Engineer: The target is a predicted rhodanese-like protein from Methanocella: MQELQVRRMSIEELKKRMKLEKPFILADARDIDSYDSSHIPGAIPIPVDEVDQLAEGYDRDMDIITYCSSYECTASTAAAKAFLKKGFRNVWDYKGGLQEWQEQGNPLESNK

The starting nanobody, numbered sequentially along its chain, is: EVQLVESGGGLVQAGGSLRLSCVASGITRRLENMAWYRQPPGNERDWVATIILDFPSYADSVKGRFTVSRDNAKNTLYLQMNSLEPEDTATYYCWDMQRRIWGQGTLVTVSS

Predicted complex (target, then binder):
Amino acid sequence: MQELQVRRMSIEELKKRMKLEKPFILADARDIDSYDSSHIPGAIPIPVDEVDQLAEGYDRDMDIITYCSSYECTASTAAAKAFLKKGFRNVWDYKGGLQEWQEQGNPLESNK
Amino acid sequence: EVQLVESGGGLVQAGGSLRLSCVASGITRRLENMAWYRQPPGNERDWVATIILDFPSYADSVKGRFTVSRDNAKNTLYLQMNSLEPEDTATYYCWDMQRRIWGQGTLVTVSS
């Protein structure tokens, strides 16, 4: 069994991507309570254990960018691998996560 | 206190058309990332269509027959269903992907 390789995306690349008028899924791989409290603008909550179910609702050519709390958080990589196993062709892991996003002074959204 | 209300369901003969609506209330943000699901009698809820910003995706079973669209001025998501078949009989739900809320559902019955 070959280990899946996940491409990484820098915060600069993510910001460029967000400015384009091209759709993508920004997948917050954290638990729902964390997502509701604060998340990167436009992110959709897709916890790792829900990827298989939720992925059924997305085109396999849709660009997927996963993130979680910080560089040390492994959930974003696990979610990205789960998307790749479901046949998604364009998947990136934003490893800097919410911590890096906040440290650079970028805005957050909340469902609260 | 965001609520989604579906309407437009009903009884229609095979080959017919229906247009479903999903009206959002209490929203302070636009309906950017939305989906339609359906639950056939006695079965699990199945994905039908997704719209990310203005870019739709469709389940294979409905491609070419169903069209999802959105009217941001009215905070309304639509599902145009053409060439309906008895297997399209289901309760149809809209789903807000970021807020993880379902509408109440609207029943579509397609008679042969």

Analyst: All structures here are modeled, so every binding effect is a prediction rather than a measurement.

Engineer: The first candidate changes the binder's N to V at position 33, F to Y at 55 and R to F at 100. Is it predicted to gain or lose affinity?

Analyst: N33 rests on target I44 and F55 on target P23, while R100 lies against target I32 and P45 and forms a salt bridge with E50. The candidate is predicted to lose a great deal of affinity. No reliable binding arrangement emerges, and this result alone cannot separate the mutations.

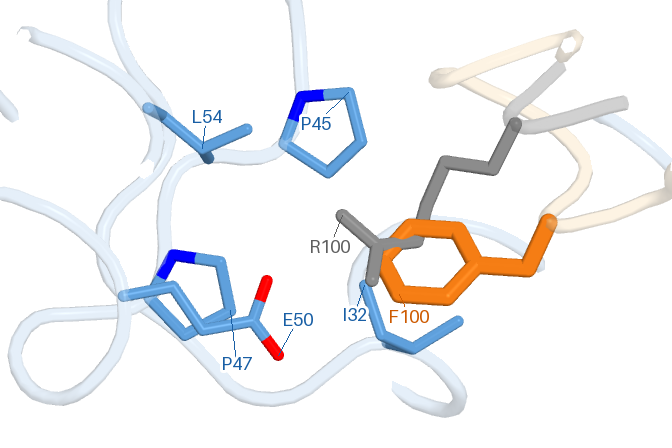
R to F at position 100 near target I32, P45 and E50, with the old side chain gray, the new one orange and target residues blue. These views use one predicted model apiece and draw its polar contacts as dashes; some don't hold up in repeat predictions, and the text doesn't count them.

Engineer: Assume R to F at position 100 comes alone, replacing the partner of target E50. Is binding predicted to drop?

Analyst: Yes, it is predicted to drop sharply, again without a convincing complex. Phenylalanine offers a nonpolar surface but no charge, so losing the salt bridge is a plausible cause.

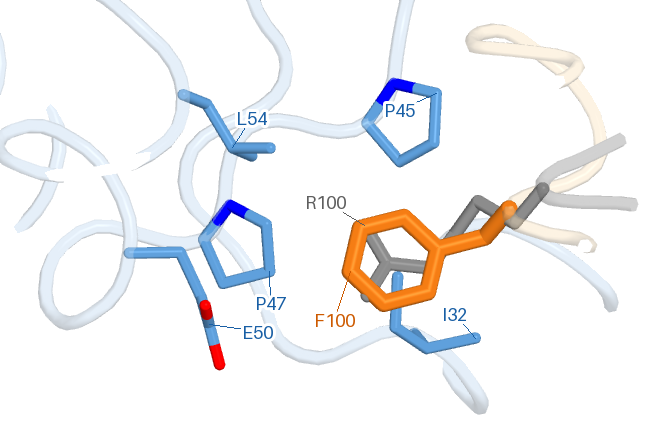
R to F at position 100, with target I32, P45, P47, E50 and L54.

Engineer: How does modeled binding shift, if at all, with Q to F at position 98?

Analyst: Q98 touches target I44, hydrogen-bonds to the target's A43 backbone and uses its own backbone to bond to target N111. Predicted binding shifts far downward, and the binder's placement becomes uncertain. A bulky ring that cannot hydrogen-bond probably fits poorly against that backbone.

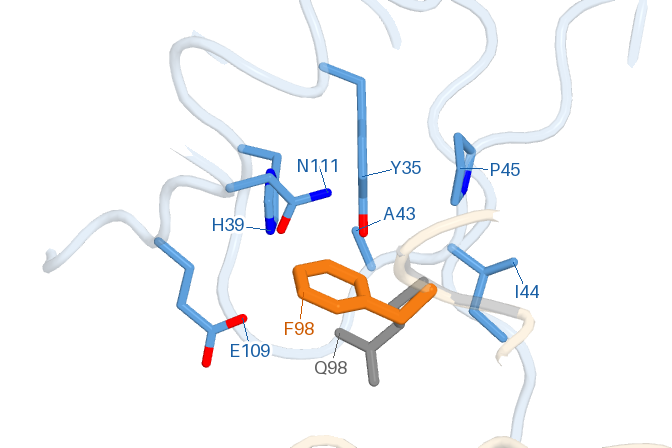
Q to F at position 98, overlaid on the earlier pose beside target A43, I44 and N111.

Engineer: Would I to T at position 52, F to R at 55 and R to L at 99 be expected to raise or lower binding?

Analyst: I52 grazes target F24, I44 and M62, F55 covers target P23, and R99 just reaches target N111. The mutations are predicted to lower it by a lot. The binder docks differently, with T52, R55 and L99 meeting target P45, I32 and P23, respectively. A smaller, polar residue at 52 may help unsettle the original orientation, though its effect is not isolated.

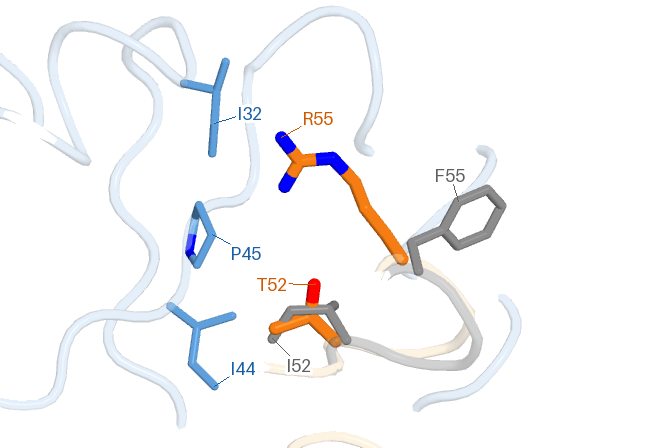
I to T at position 52 and F to R at 55 near target I32, I44 and P45, with the old binder overlaid on the new pose.

Engineer: Explain what R to K at position 29, I to K at 52 and F to G at 55 do to predicted binding.

Analyst: R29 pairs with target E109 and hydrogen-bonds to target N111 and the S110 backbone. I52 skims target I44, and F55 meets target P23. The mutations severely impair modeled binding, leaving no dependable pose. Placing a charge near hydrophobic residues could contribute.

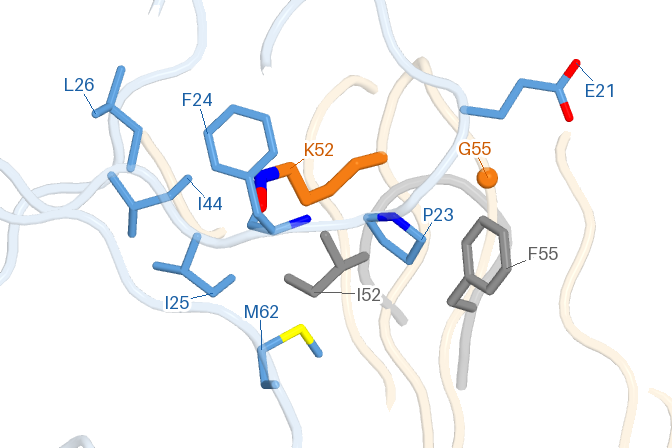
I to K at position 52 and F to G at 55, with target P23, F24, I44 and M62.

Engineer: Is computed binding up, down or flat after I to N at position 52, S to N at 57 and R to P at 99?

Analyst: All three make only glancing contacts: I52 with target F24, I44 and M62, S57 with target D59 and M62, and R99 with target N111. The prediction is far down, with no trustworthy complex. Those light contacts hardly explain it, though proline might distort CDR3.

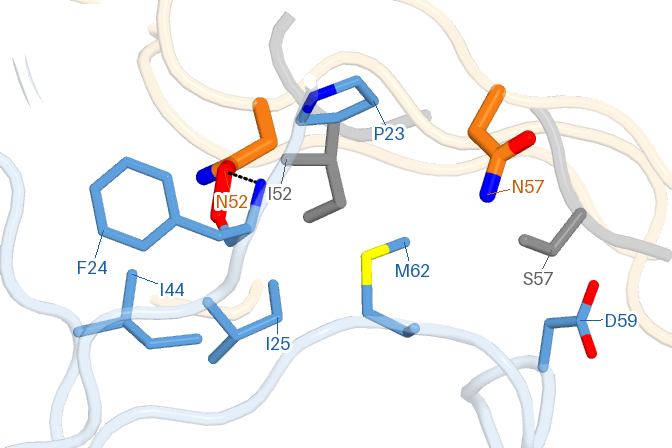
I to N at position 52 and S to N at 57, with target F24, I44, D59 and M62.

Engineer: Is the binder predicted to gain or lose affinity with R to L at position 29, Q to H at 98 and R to W at 100?

Analyst: The arginines pair with target E109 and E50, and Q98 bonds to target A43 and N111. The candidate is expected to lose affinity. L29 makes no lasting contact, although binder R30 takes over the E109 bridge. H98 keeps both hydrogen bonds, and W100 spreads across target I32, P45, P47, E50 and L54. That broader packing may not repay the lost charge pair.

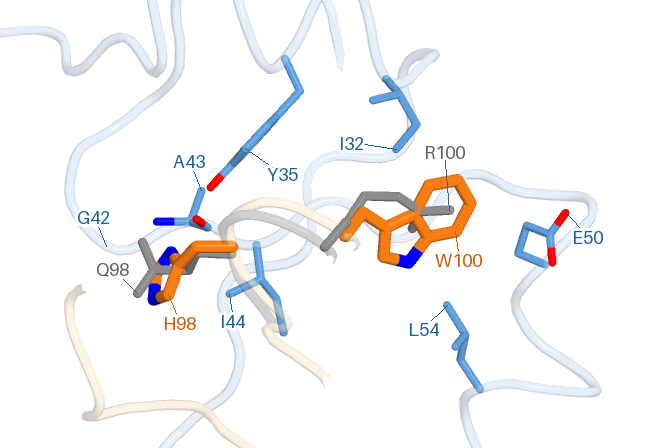
Q to H at position 98 and R to W at 100, with target I32, A43, I44 and E50.

Engineer: Assume S to E at position 57, Q to E at 98 and R to G at 99. Does predicted binding drop?

Analyst: S57 brushes target D59 and M62, Q98 bonds to target A43, and R99 grazes target N111. Yes, it is predicted to drop steeply, with no clear docking. Glutamate might repel target D59 from position 57, and at 98 it lacks glutamine's side-chain hydrogen-bond donor.

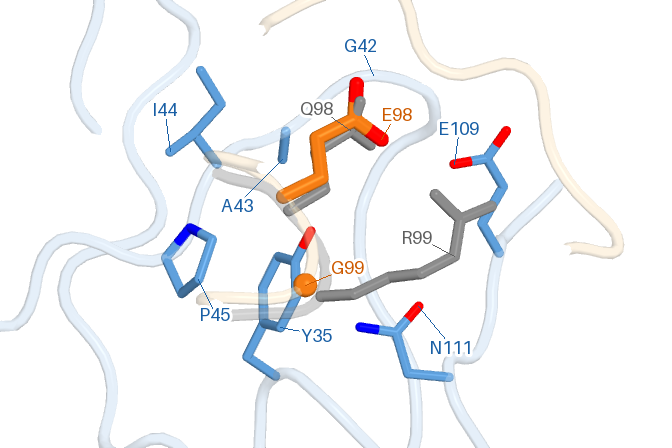
Q to E at position 98 and R to G at 99, with target A43, I44, E109 and N111.

Engineer: How does predicted binding shift with F to W at position 55, Q to F at 98 and R to K at 100?

Analyst: The old residues' partners include target P23, A43 and E50, respectively. Computed binding shifts strongly downward, and the pose is unresolved. Phenylalanine at 98 is predicted to be damaging alone, so this says little about whether lysine can replace arginine.

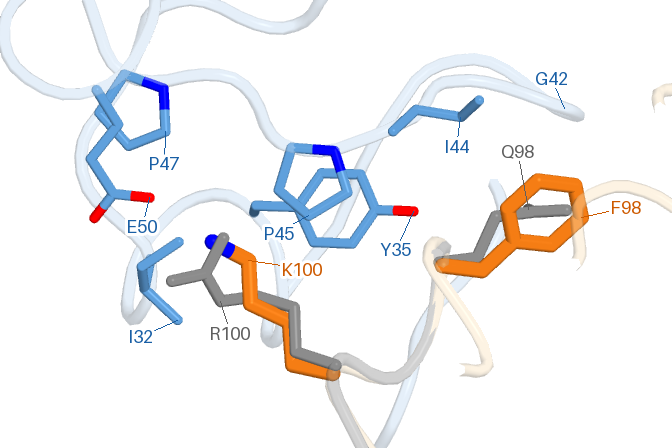
Q to F at position 98 and R to K at 100, overlaid on the earlier pose near target I44, P45 and E50.

Engineer: Would F to W at position 55, Q to Y at 98 and R to I at 100 be predicted to raise or lower binding?

Analyst: The same contacts with target P23, A43 and E50 are involved. The expected effect is to lower it greatly, with no credible placement. A large ring at 98 and an uncharged residue at 100 probably repeat the earlier problems.

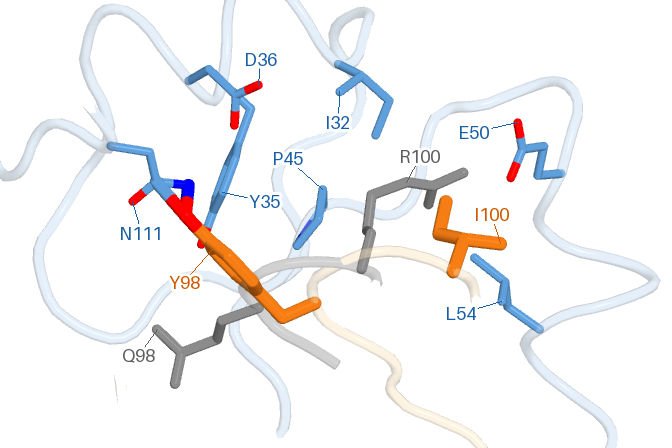
Q to Y at position 98 and R to I at 100, with target I32, P45, E50 and N111.

Engineer: Explain the predicted effect of N to G at position 33, I to P at 52 and S to G at 57.

Analyst: N33 sits against target I44, while I52 and S57 lightly touch the area around target M62. The mutations badly impair predicted binding. The binder slides, with P52 meeting target I25, G33 scarcely reaching target I44 and G57 holding no contact. Removing two side chains may leave this face poorly supported.

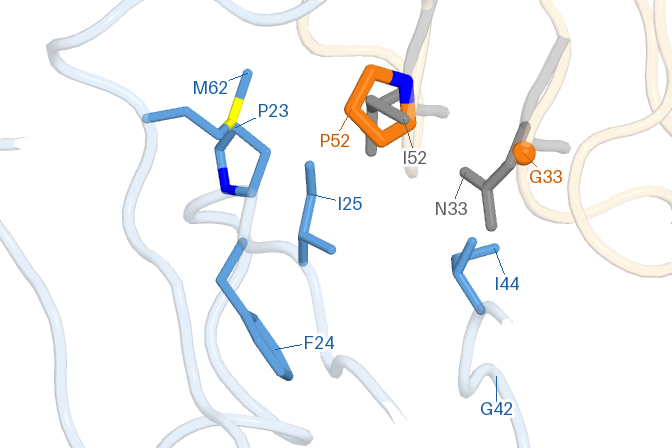
I to P at position 52 and N to G at 33, with target I25, I44 and M62.

Engineer: Is modeled binding up, down or flat after I to W at position 52 alone?

Analyst: I52 only skims target F24, I44 and M62. Far down, by prediction, with no reliable pose. The site may have less room than those loose contacts suggest. The starting design remains the current lead.

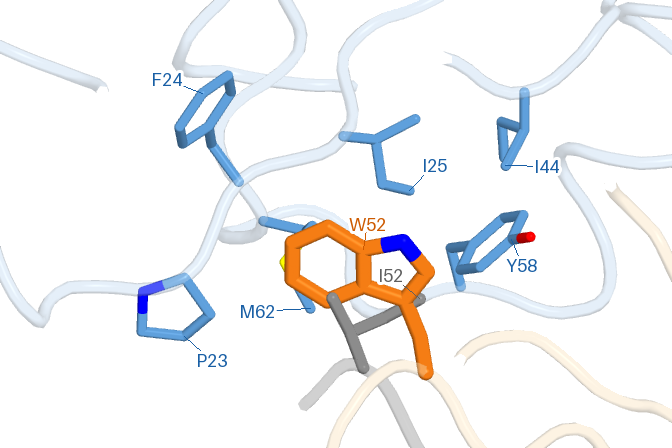
I to W at position 52, with target P23, F24, I44, Y58 and M62.

Engineer: Is the candidate with P to G at position 56 expected to gain or lose affinity?

Analyst: P56 has no persistent target contact. The candidate is predicted to gain affinity and becomes the current lead. G56 makes no lasting contact either, but binder I52 now meets target P23, and R100 hydrogen-bonds to the target's P45 backbone. Replacing rigid proline with flexible glycine may let CDR2 settle more favorably.

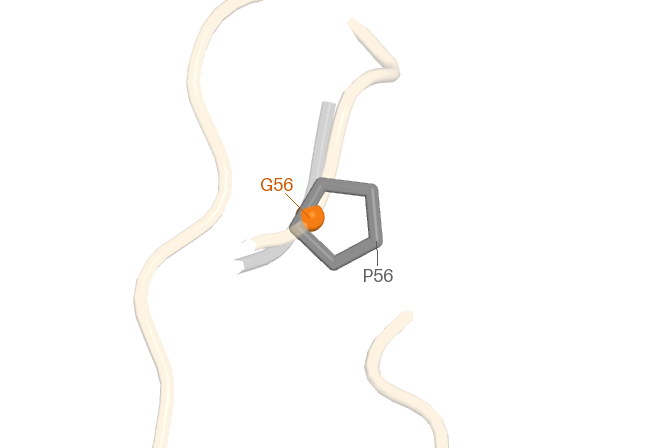
P to G at position 56, with no target residue close enough to draw.

Engineer: Assume that lead receives N to H at position 33, L to K at 53 and M to F at 97. Is binding predicted to drop?

Analyst: N33 touches target I44, L53 target E21, and M97 target I44 and Y58. No, it is predicted to rise, and all three mutations carry forward. H33 keeps target I44 and adds packing and a hydrogen bond with target Y58. F97 extends to target L54, while K53 has no stable partner. Binder T50 gains contact with target Y58 and F55 with target E21, though R100 loses its new hydrogen bond. Fuller coverage around Y58 probably helps, but no single mutation can take the credit.

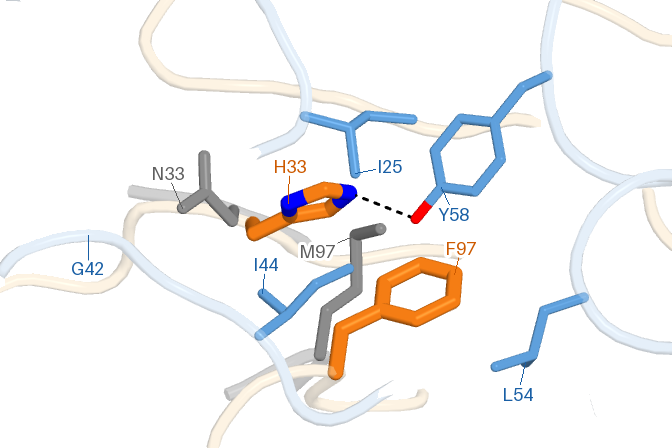
M to F at position 97 and N to H at 33, with target I44, L54 and Y58.

Engineer: How does computed binding shift with R to D at position 29, F to L at 97 and R to L at 100?

Analyst: The arginines pair with target E109 and E50, and F97 spans target I44, L54 and Y58. Modeled binding shifts far downward, so the current lead stands. Both salt bridges disappear, although L100 still touches target I32 and P45. L97 retains only target Y58, which H33 releases. Lost charge pairing at 100 and thinner packing may both matter.

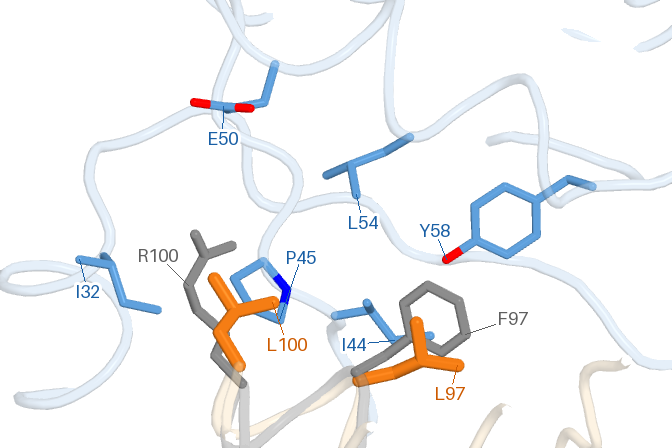
R to L at position 100 and F to L at 97, with target I32, E50, L54 and Y58.

Engineer: Against the current lead, would R to I at position 29, E to H at 32 and F to S at 55 be expected to raise or lower binding?

Analyst: R29 engages target E109 and N111, E32 has no regular partner, and F55 lies on target E21 and P23. The mutations are predicted to raise it, making this the current lead. None of the new residues holds a target contact, and Q98 loses its bond to target N111, while I52 gains packing against target Y58. The contacts do not readily explain the improvement.

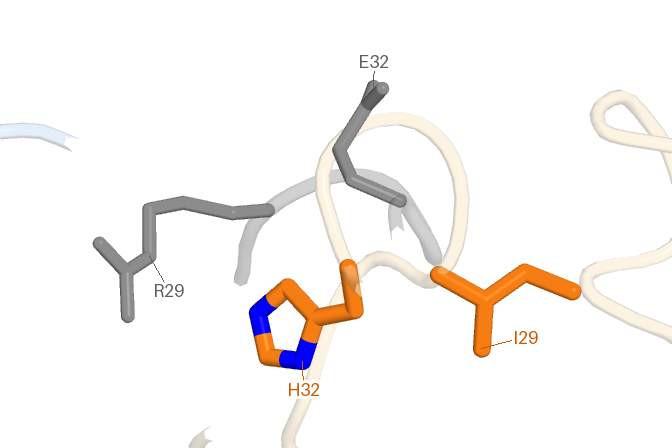
R to I at position 29 and E to H at 32, with the old binder overlaid on the new pose and no target residue close enough to draw.

Engineer: Which design comes out best overall?

Analyst: That lead, which carries I29, H32, H33, K53, S55, G56 and F97 and is predicted to bind far better than the start, in a confidently modeled complex. Its sequence is: EVQLVESGGGLVQAGGSLRLSCVASGITIRLHHMAWYRQPPGNERDWVATIIKDSGSYADSVKGRFTVSRDNAKNTLYLQMNSLEPEDTATYYCWDFQRRIWGQGTLVTVSS

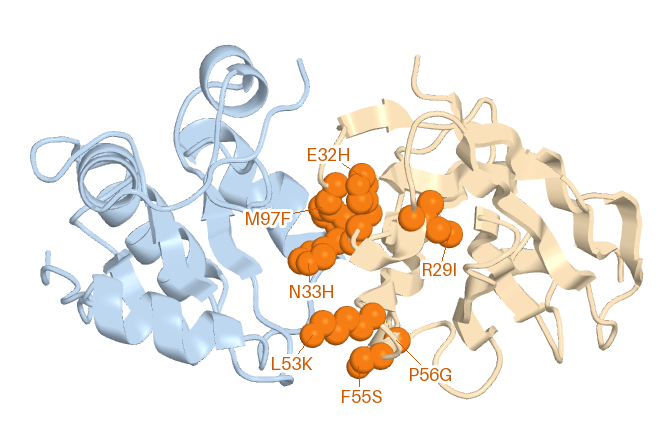
The whole final complex, with the target pale blue, the binder pale orange and side chains that differ from the start as orange spheres.

Engineer: What does this target want from a binder?

Analyst: The predictions favor close packing around target I44, L54 and Y58. In the final complex, binder H33 supplies a ring that also hydrogen-bonds to Y58, F97 supplies an aromatic face, and medium-sized hydrophobic I52 meets target P23, Y58 and M62. Binder W47 and T50 hydrogen-bond to the target's G57 backbone, though neither is tested by mutation.

The predictions also favor arginine at binder position 100, lying across target I32 and P45 and pairing with E50, along with glutamine at 98 and flexible glycine at 56. The original contacts at 29 and 55 appear dispensable in the final background. The clearest things to avoid are phenylalanine at 98 or 100 and tryptophan at 52, each of which sharply weakens predicted binding on its own.